Editing a nanobody against the copper chaperone CopZ

The surface of bacterial CopZ covered by this nanobody was mostly a single helix, together with the loop leading into it and the edge of a second helix. The main helix begins with small and nonpolar side chains, including a methionine, and ends in a cluster of glutamates and an aspartate.

The CopZ sequence: MAKQVFGVKGMHCSACVMTLEGLEDELAGVRSLKVSLHKQRAEIDYDENKISEDEIRRAFEREGYGLIRT

The starting nanobody, a VHH of 121 residues: QLQLVESGGGLVQAGGSMRLSCAASGTPRSYKNGWHRQAPGKQRELVARIDSYGDGRDDSVKGRFTISRDNTKNTVYLQMNSLKVEDTAVYYCAAHRPLSHILLDHRLGYWGQGTQVTVSS

Backbone model:
């Protein structure tokens, strides 16, 4: 299990937060995805045996957001 | 055209409860539903959302709020319990299309006009 905090690019409203936190529902292996608009960050708990950081980043990119290692 | 109308807001004492309603006309079931709020001087924030399984998820209120949807009435509810003065805000109902499609518009969502919730100490 990995727990990491990432920067998020392109996030500017609470609708962005709803969209991004909804990725938890679609990404097998992600146990928790919490997004802070104020901090421009995502805190993600995931099973690295089921999903990679790159797969999570690509899912963010498909929704139009950048995921940046801090 | 999709319209969302919030109701149920008002004045409530701290520790109290209140239920907000969001009536939707013309809302396709594929839209994602959530409640957001905006306190004076703050950015609008997500409070609760319906997940992909139709179950409610609260976001920033530590389990005090419950979102639900009644598909027969096309209505989304927000049950707010253990209210605190910091919950004072305008509450907005939102319906958003998932933005994972190739030809997305950043504004593919609908908002209600908002309902004021005021929590007094």
């Amino acid at each position: 299990m990995a727990k990491q905090v990432f920067g998020v690019k392109g996030m500017h409203c609470s609708a962005c937060v709803m969209t991004l936190e909804g990725l938890e529902d679609e990404l097998a292996g992600v146990r928790s995805l919490k997004v802070s608009l104020h901090k421009q960050r995502a805190e993600i708990d995931y099973d690295e045996n089921k999903i990679s950081e790159d797969e999570i980043r690509r899912a963010f990119e498909r929704e139009g957001y950048g995921l940046i290692r801090t | 055209q999709l319209q969302l109308v919030e109701s149920g807001g008002g004045l409530v004492q701290a520790g109290g409860s209140m239920r907000l309603s969001c009536a939707a006309s013309g809302t396709p079931r594929s839209y994602k539903n959530g409640w957001h709020r905006q306190a004076p001087g703050k950015q609008r924030e997500l409070v609760a959302r319906i997940d992909s399984y139709g179950d409610g998820r609260d976001d920033s209120v530590k389990g005090r709020f419950t979102i639900s949807r009644d598909n027969t009435k096309n209505t989304v509810y927000l049950q707010m319990n253990s209210l605190k003065v910091e919950d004072t805000a305008v509450y907005y109902c939102a319906a958003h299309r998932p933005l994972s499609h190739i030809l997305l518009d950043h504004r593919l969502g609908y908002w209600g006009q908002g309902t004021q919730v005021t929590v007094s100490s």

Numbering runs sequentially along each chain and follows no antibody scheme. Every structure and binding outcome here came from prediction, and none was measured. A script chose the edits, all in the nanobody, and each variant was built on and compared with the best design so far, called the current lead.

1. The edit G34L put a leucine in place of a CDR1 glycine. The starting design had no reliable placement on CopZ, so none of its residues, this glycine included, could be assigned contacts. When G34L was introduced, predicted binding declined. The variant had no reliable placement either, leaving no contacts to explain the loss, and the starting design remained the current lead.

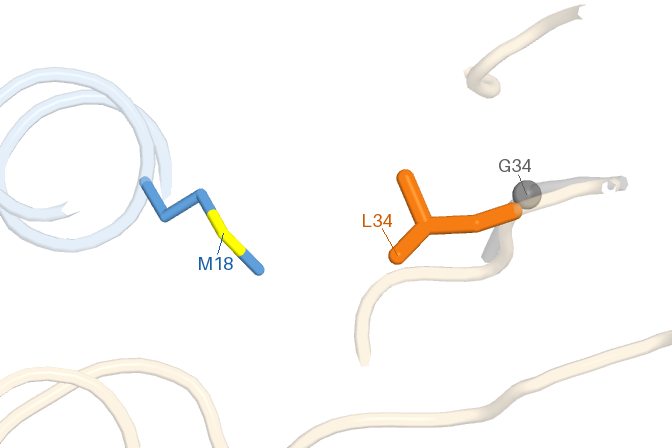
G34L near CopZ M18, with the earlier binder superposed on the variant's pose, the old residue in gray, the new one in orange and the target in blue. In every panel, a dashed line is a polar contact in that particular model; only those that persist from model to model count as bonds in the text.

2. G34E/R49E/S52G placed glutamates in CDR1 and CDR2, one replacing an arginine, and removed a CDR2 serine side chain. None of the old residues had a known partner. Introduced into the current lead, these edits produced a loss in predicted binding and were dropped. The pose stayed uncertain. Added negative charge may have been a poor match for an acidic surface, but no single edit could be blamed.

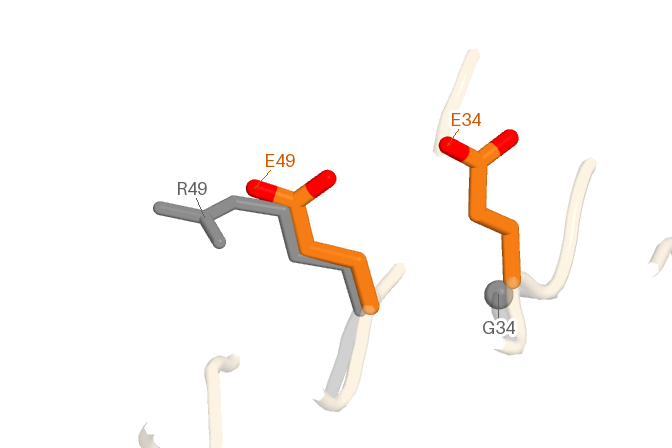
R49E and G34E, with no CopZ residue near enough to be drawn.

3. L99Y exchanged a CDR3 leucine, whose contacts were undefined, for a larger aromatic side chain bearing a hydroxyl. The consequence was weaker predicted binding, and the leucine stayed. With no dependable model of either complex, the reason was unclear.

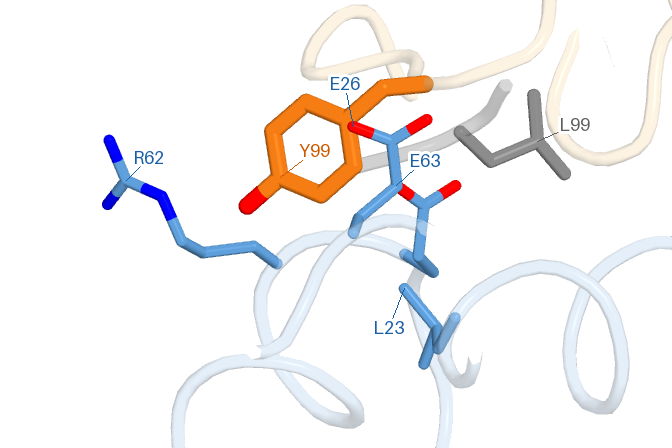
L99Y with CopZ L23, E26, R62 and E63.

4. R49N replaced the CDR2 arginine, which had no assignable partner, with a shorter, neutral amide. When it was introduced into the current lead, predicted binding declined, and the edit was discarded. Again no clear pose emerged. Both this edit and R49E removed a positive charge, which suggested that an arginine here suited the acidic target.

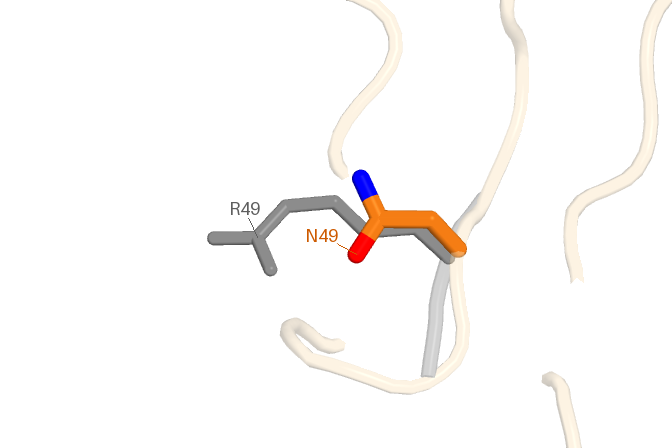
R49N, with no target residue within drawing distance.

5. S52R put a long, positive side chain in place of the small CDR2 serine, whose contacts were likewise unknown. Introduced into the current lead, it produced a loss in computed binding and was not kept. The placement remained too uncertain to explain this, but extra positive charge was evidently not favored at every position.

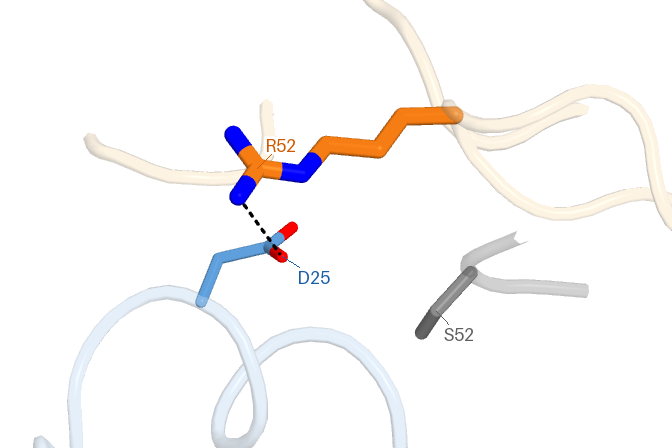
S52R with CopZ D25.

6. S52F/L99R made the same serine aromatic and the CDR3 leucine basic, with neither old residue yet placed against the target. The consequence was weaker predicted binding, so the starting design was still the current lead. The variant found no dependable pose, and the effects of its two edits could not be separated.

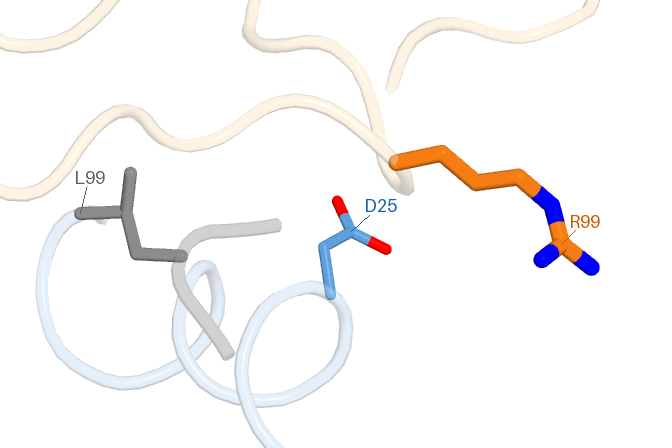
L99R with CopZ D25.

7. H96L replaced a polar histidine near the start of CDR3, also without defined contacts, with leucine. When it was introduced, predicted binding improved, and the variant became the current lead. The nanobody now took up a credible pose, with its L96 resting against CopZ A15 and M18. A leucine can be buried against such nonpolar side chains without leaving hydrogen-bonding groups unsatisfied, which probably gave it the advantage over histidine.

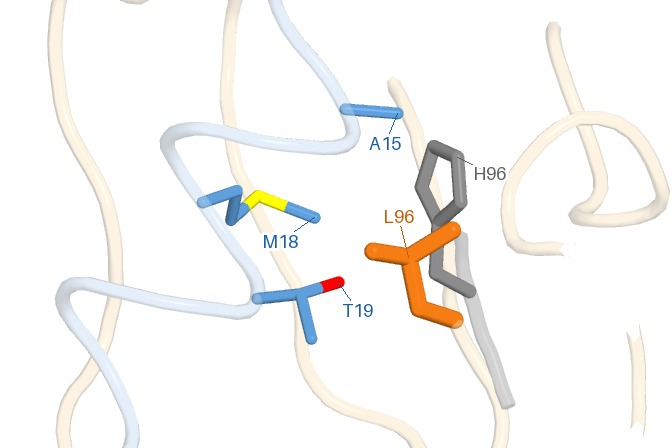
H96L with CopZ A15, M18 and T19.

8. S52R/L99D/H106R changed three interface residues. Nanobody S52 had lain against CopZ D25, with a backbone hydrogen bond to it and a hydrogen bond to E26. Nanobody L99 had touched CopZ T19, E26 and E63, and H106 had hydrogen-bonded to CopZ Y65. Introduced into the current lead, the edits produced a large loss in predicted binding and were dropped. The defined pose was gone. An aspartate at 99 would plausibly repel the nearby glutamates, although S52R had already fared poorly alone and H106R may also have contributed.

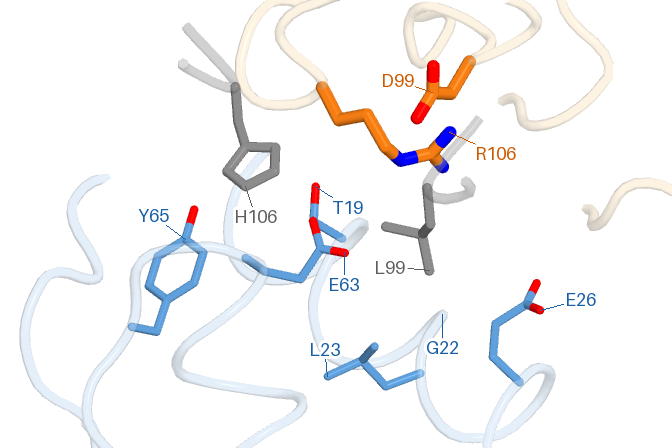
H106R and L99D with CopZ T19, G22, L23, E26, E63 and Y65.

9. D51E/A94V/L96D lengthened an acid that sat close to the like-charged CopZ D25, enlarged an alanine that grazed CopZ M18, and put a charge in place of the leucine on CopZ A15 and M18. The consequence was much weaker predicted binding, and the current lead stood. The variant could not be placed reliably. Burying a carboxylate against a nonpolar patch is costly, making L96D the likeliest cause, though it was not tested alone.

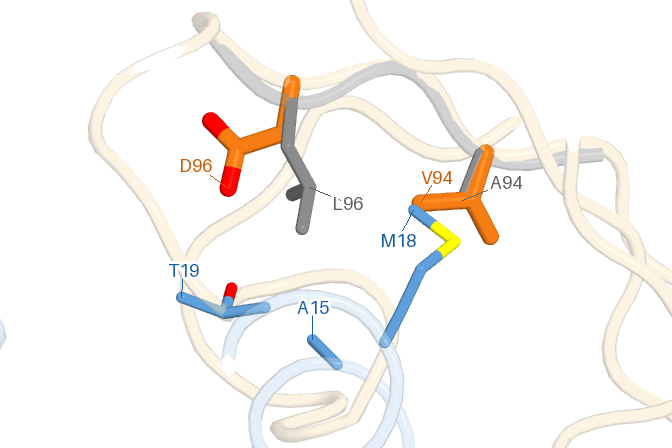
L96D and A94V with CopZ A15, M18 and T19.

10. K32I replaced the CDR1 lysine that formed a salt bridge with CopZ E26. When it was introduced into the current lead, predicted binding declined steeply, and the lysine was retained. This edit alone was enough to leave the pose undefined. Isoleucine has neither the reach nor the charge to pair with a glutamate, so the salt bridge was probably an important anchor.

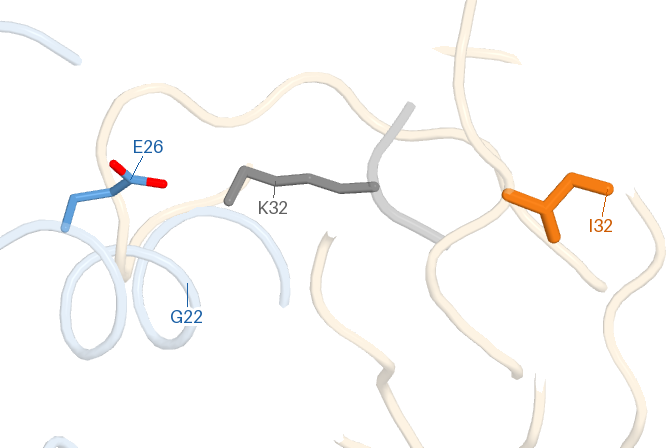
K32I with CopZ G22 and E26.

11. Y53K/G109F replaced a CDR2 tyrosine that only brushed CopZ D25 and a CDR3 glycine with no consistent target contact. Introduced into the current lead, the pair produced a large gain in predicted binding and was carried forward alongside H96L. The nanobody shifted, and its F109 covered CopZ A15 and M18, while K53 had no lasting partner. Nanobody K32 and Q43 gained hydrogen bonds to the backbone of CopZ G22 and H12, respectively, and R49 gained a salt bridge with CopZ E24. In exchange, R49 left CopZ M18 and S52 lost its backbone hydrogen bond to CopZ D25. An unfavorable approach of nanobody D59 to CopZ E21 also disappeared. Fuller burial of the nonpolar patch and more positive charge near the acids could both have helped, so neither edit could take sole credit.

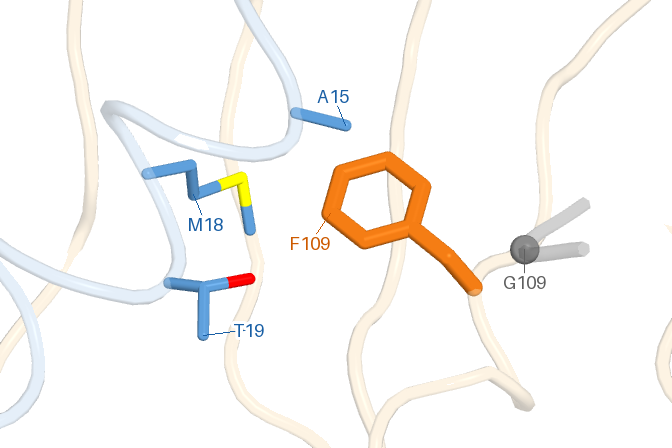
G109F with CopZ A15, M18 and T19.

12. L99F put an aromatic ring in place of the leucine that now lay against CopZ E26 and E63. The consequence was essentially preserved binding in the prediction, and the current lead kept its leucine. The phenylalanine leaned on CopZ R62 instead, apparently trading one packing arrangement for another of similar worth. Tyrosine had done worse here, but in the starting design, so the two aromatics were not directly comparable.

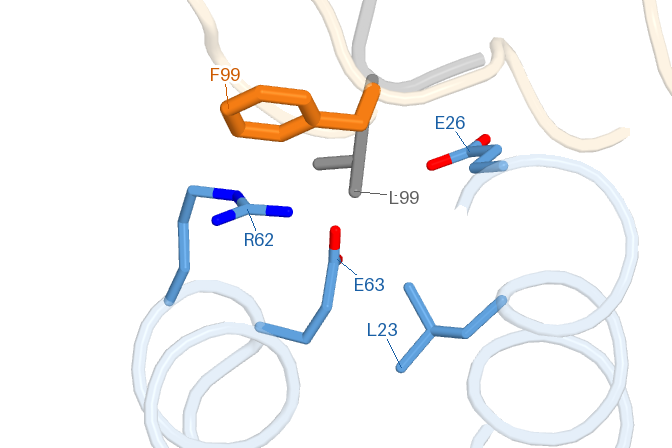
L99F with CopZ L23, E26, R62 and E63.

13. A94Y/F109W enlarged both the alanine at the edge of CopZ M18 and the phenylalanine on CopZ A15 and M18. When the pair was introduced into the current lead, predicted binding fell sharply, and both edits were discarded. No reliable pose remained. Two bigger rings probably overfilled the space around the methionine. Both variants that enlarged A94 had now fared badly, though each carried other edits.

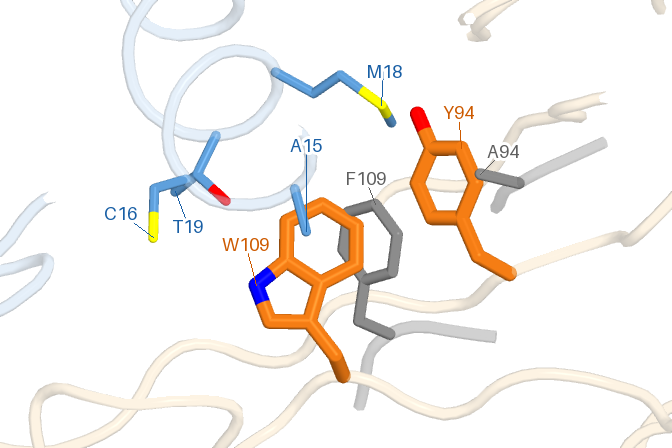
F109W and A94Y with CopZ A15, C16, M18 and T19.

14. R57A cut back a CDR2 arginine that made only glancing contact with CopZ E21. Introduced into the current lead, it produced a large loss in predicted binding and was rejected. The alanine had no persistent contact, and the pose moved. Nanobody L96 picked up packing against CopZ M18, but K32 lost its links to CopZ G22 and E26, and R49 lost its hydrogen bond to the backbone of CopZ E21. The arginine's own contact did not explain so large an effect. Its charge or bulk may have helped to orient the nanobody indirectly.

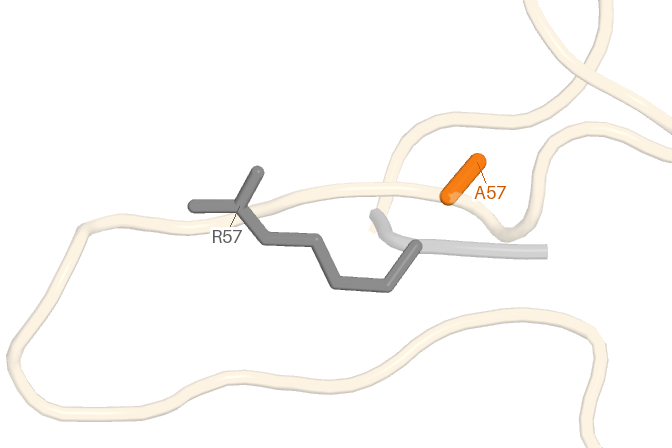
R57A, with no CopZ residue close enough to appear.

15. R49V/D51N/R57K altered three CDR2 residues. R49 had formed salt bridges with CopZ E21, E24 and D25, while also lying against E21 and hydrogen-bonding to its backbone. D51 had sat near CopZ D25, and R57 had grazed CopZ E21. The consequence was weaker predicted binding, and the current lead was unchanged. Several new contacts looked favorable: N51 packed against and hydrogen-bonded to CopZ D25, K57 paired with CopZ E24, and nanobody R107 met CopZ E63. However, V49 scarcely reached CopZ M18, and nanobody D59 again approached CopZ E21. Losing the R49 salt bridges probably outweighed the gains, in keeping with the earlier replacements of that arginine.

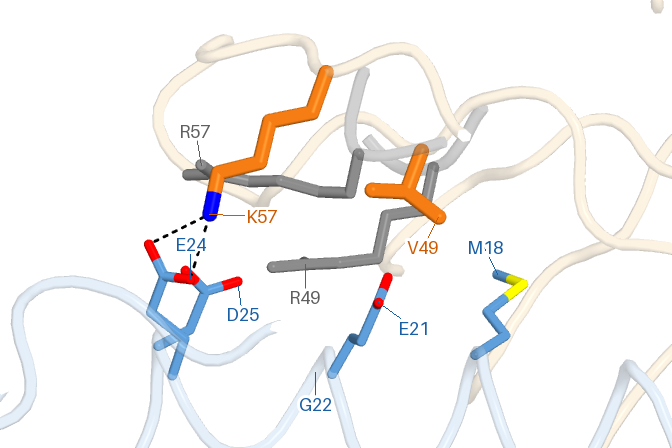
R49V and R57K with CopZ M18, E21, G22, E24 and D25.

16. G56R/R57Y/L103A replaced a CDR2 glycine and a CDR3 leucine, neither in regular contact with the target, along with the arginine that brushed CopZ E21. When these edits were introduced, predicted binding improved, and the variant became the current lead. R56 formed a salt bridge with CopZ E24, while Y57 and A103 had no stable partners. Nanobody D51 packed against CopZ D25, and S52 gained hydrogen bonding to the same aspartate. R49 lost its hydrogen bond to the backbone of CopZ E21, and L96 lost contact with CopZ T19. Unlike R57A, this variant kept both a positive charge in the loop and a large side chain at 57, which may be why that arginine could be spared. The individual contributions were not isolated.

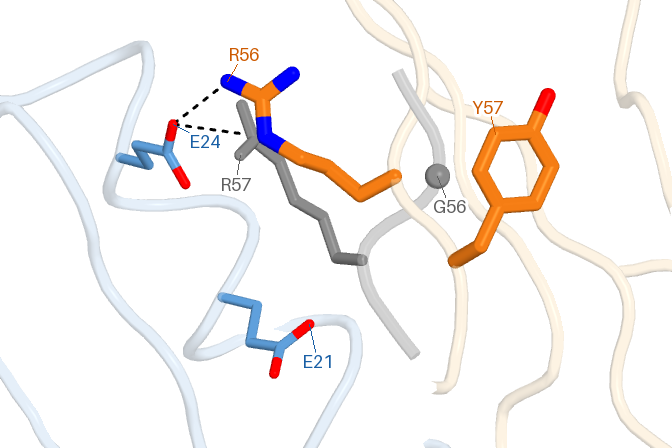
R57Y and G56R with CopZ E21 and E24.

The best design overall was variant 16, which carried Y53K/G56R/R57Y/H96L/L103A/G109F. It was predicted to bind far better than the starting nanobody, and its interface was modelled with confidence.

Its sequence: QLQLVESGGGLVQAGGSMRLSCAASGTPRSYKNGWHRQAPGKQRELVARIDSKGDRYDDSVKGRFTISRDNTKNTVYLQMNSLKVEDTAVYYCAALRPLSHIALDHRLFYWGQGTQVTVSS

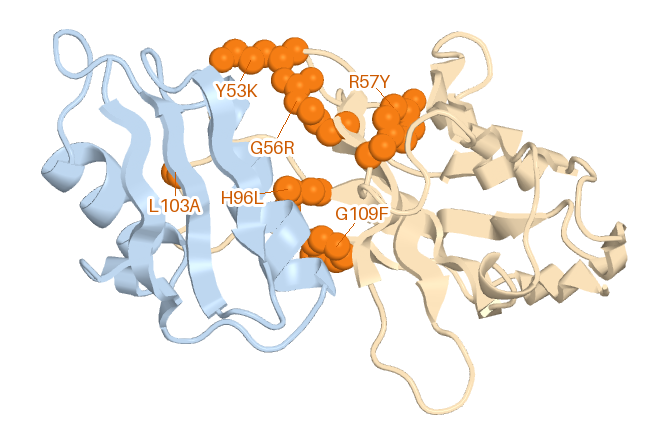
The whole final complex, with CopZ in pale blue, the nanobody in pale orange and the side chains that differ from the start as orange spheres.

The predictions favored a binder that matched both ends of the CopZ helix. Over the target's A15 and M18 they favored nonpolar side chains that fit the available space: leucine at 96, the only edit to help on its own, phenylalanine at 109 and a small alanine at 94. The nanobody framework completed this region, with H36 on CopZ S14 and M18, L46 on CopZ V17 and M18, W111 on CopZ A15, and Q43 bonded to the backbone of CopZ H12.

Opposite the target's E21, E24, D25, E26 and E63, they favored long, basic side chains. Single edits supported keeping the binder's K32 and R49. In the final model its R56 and R107 added salt bridges, and K53 hydrogen-bonded to the backbone of CopZ E24 and V30. A small, polar serine suited binder position 52, and leucine or phenylalanine served about equally at 99.

The predictions disfavored removing K32 or R49, putting arginine at 52, and cutting 57 back to alanine with nothing to compensate. Replacing G34 also fared poorly, though only in designs without a defined pose. Less certainly, because the edits came in groups, they argued against acids at 96 or 99 and against extra bulk at 94 and 109, where the binder closed around CopZ M18.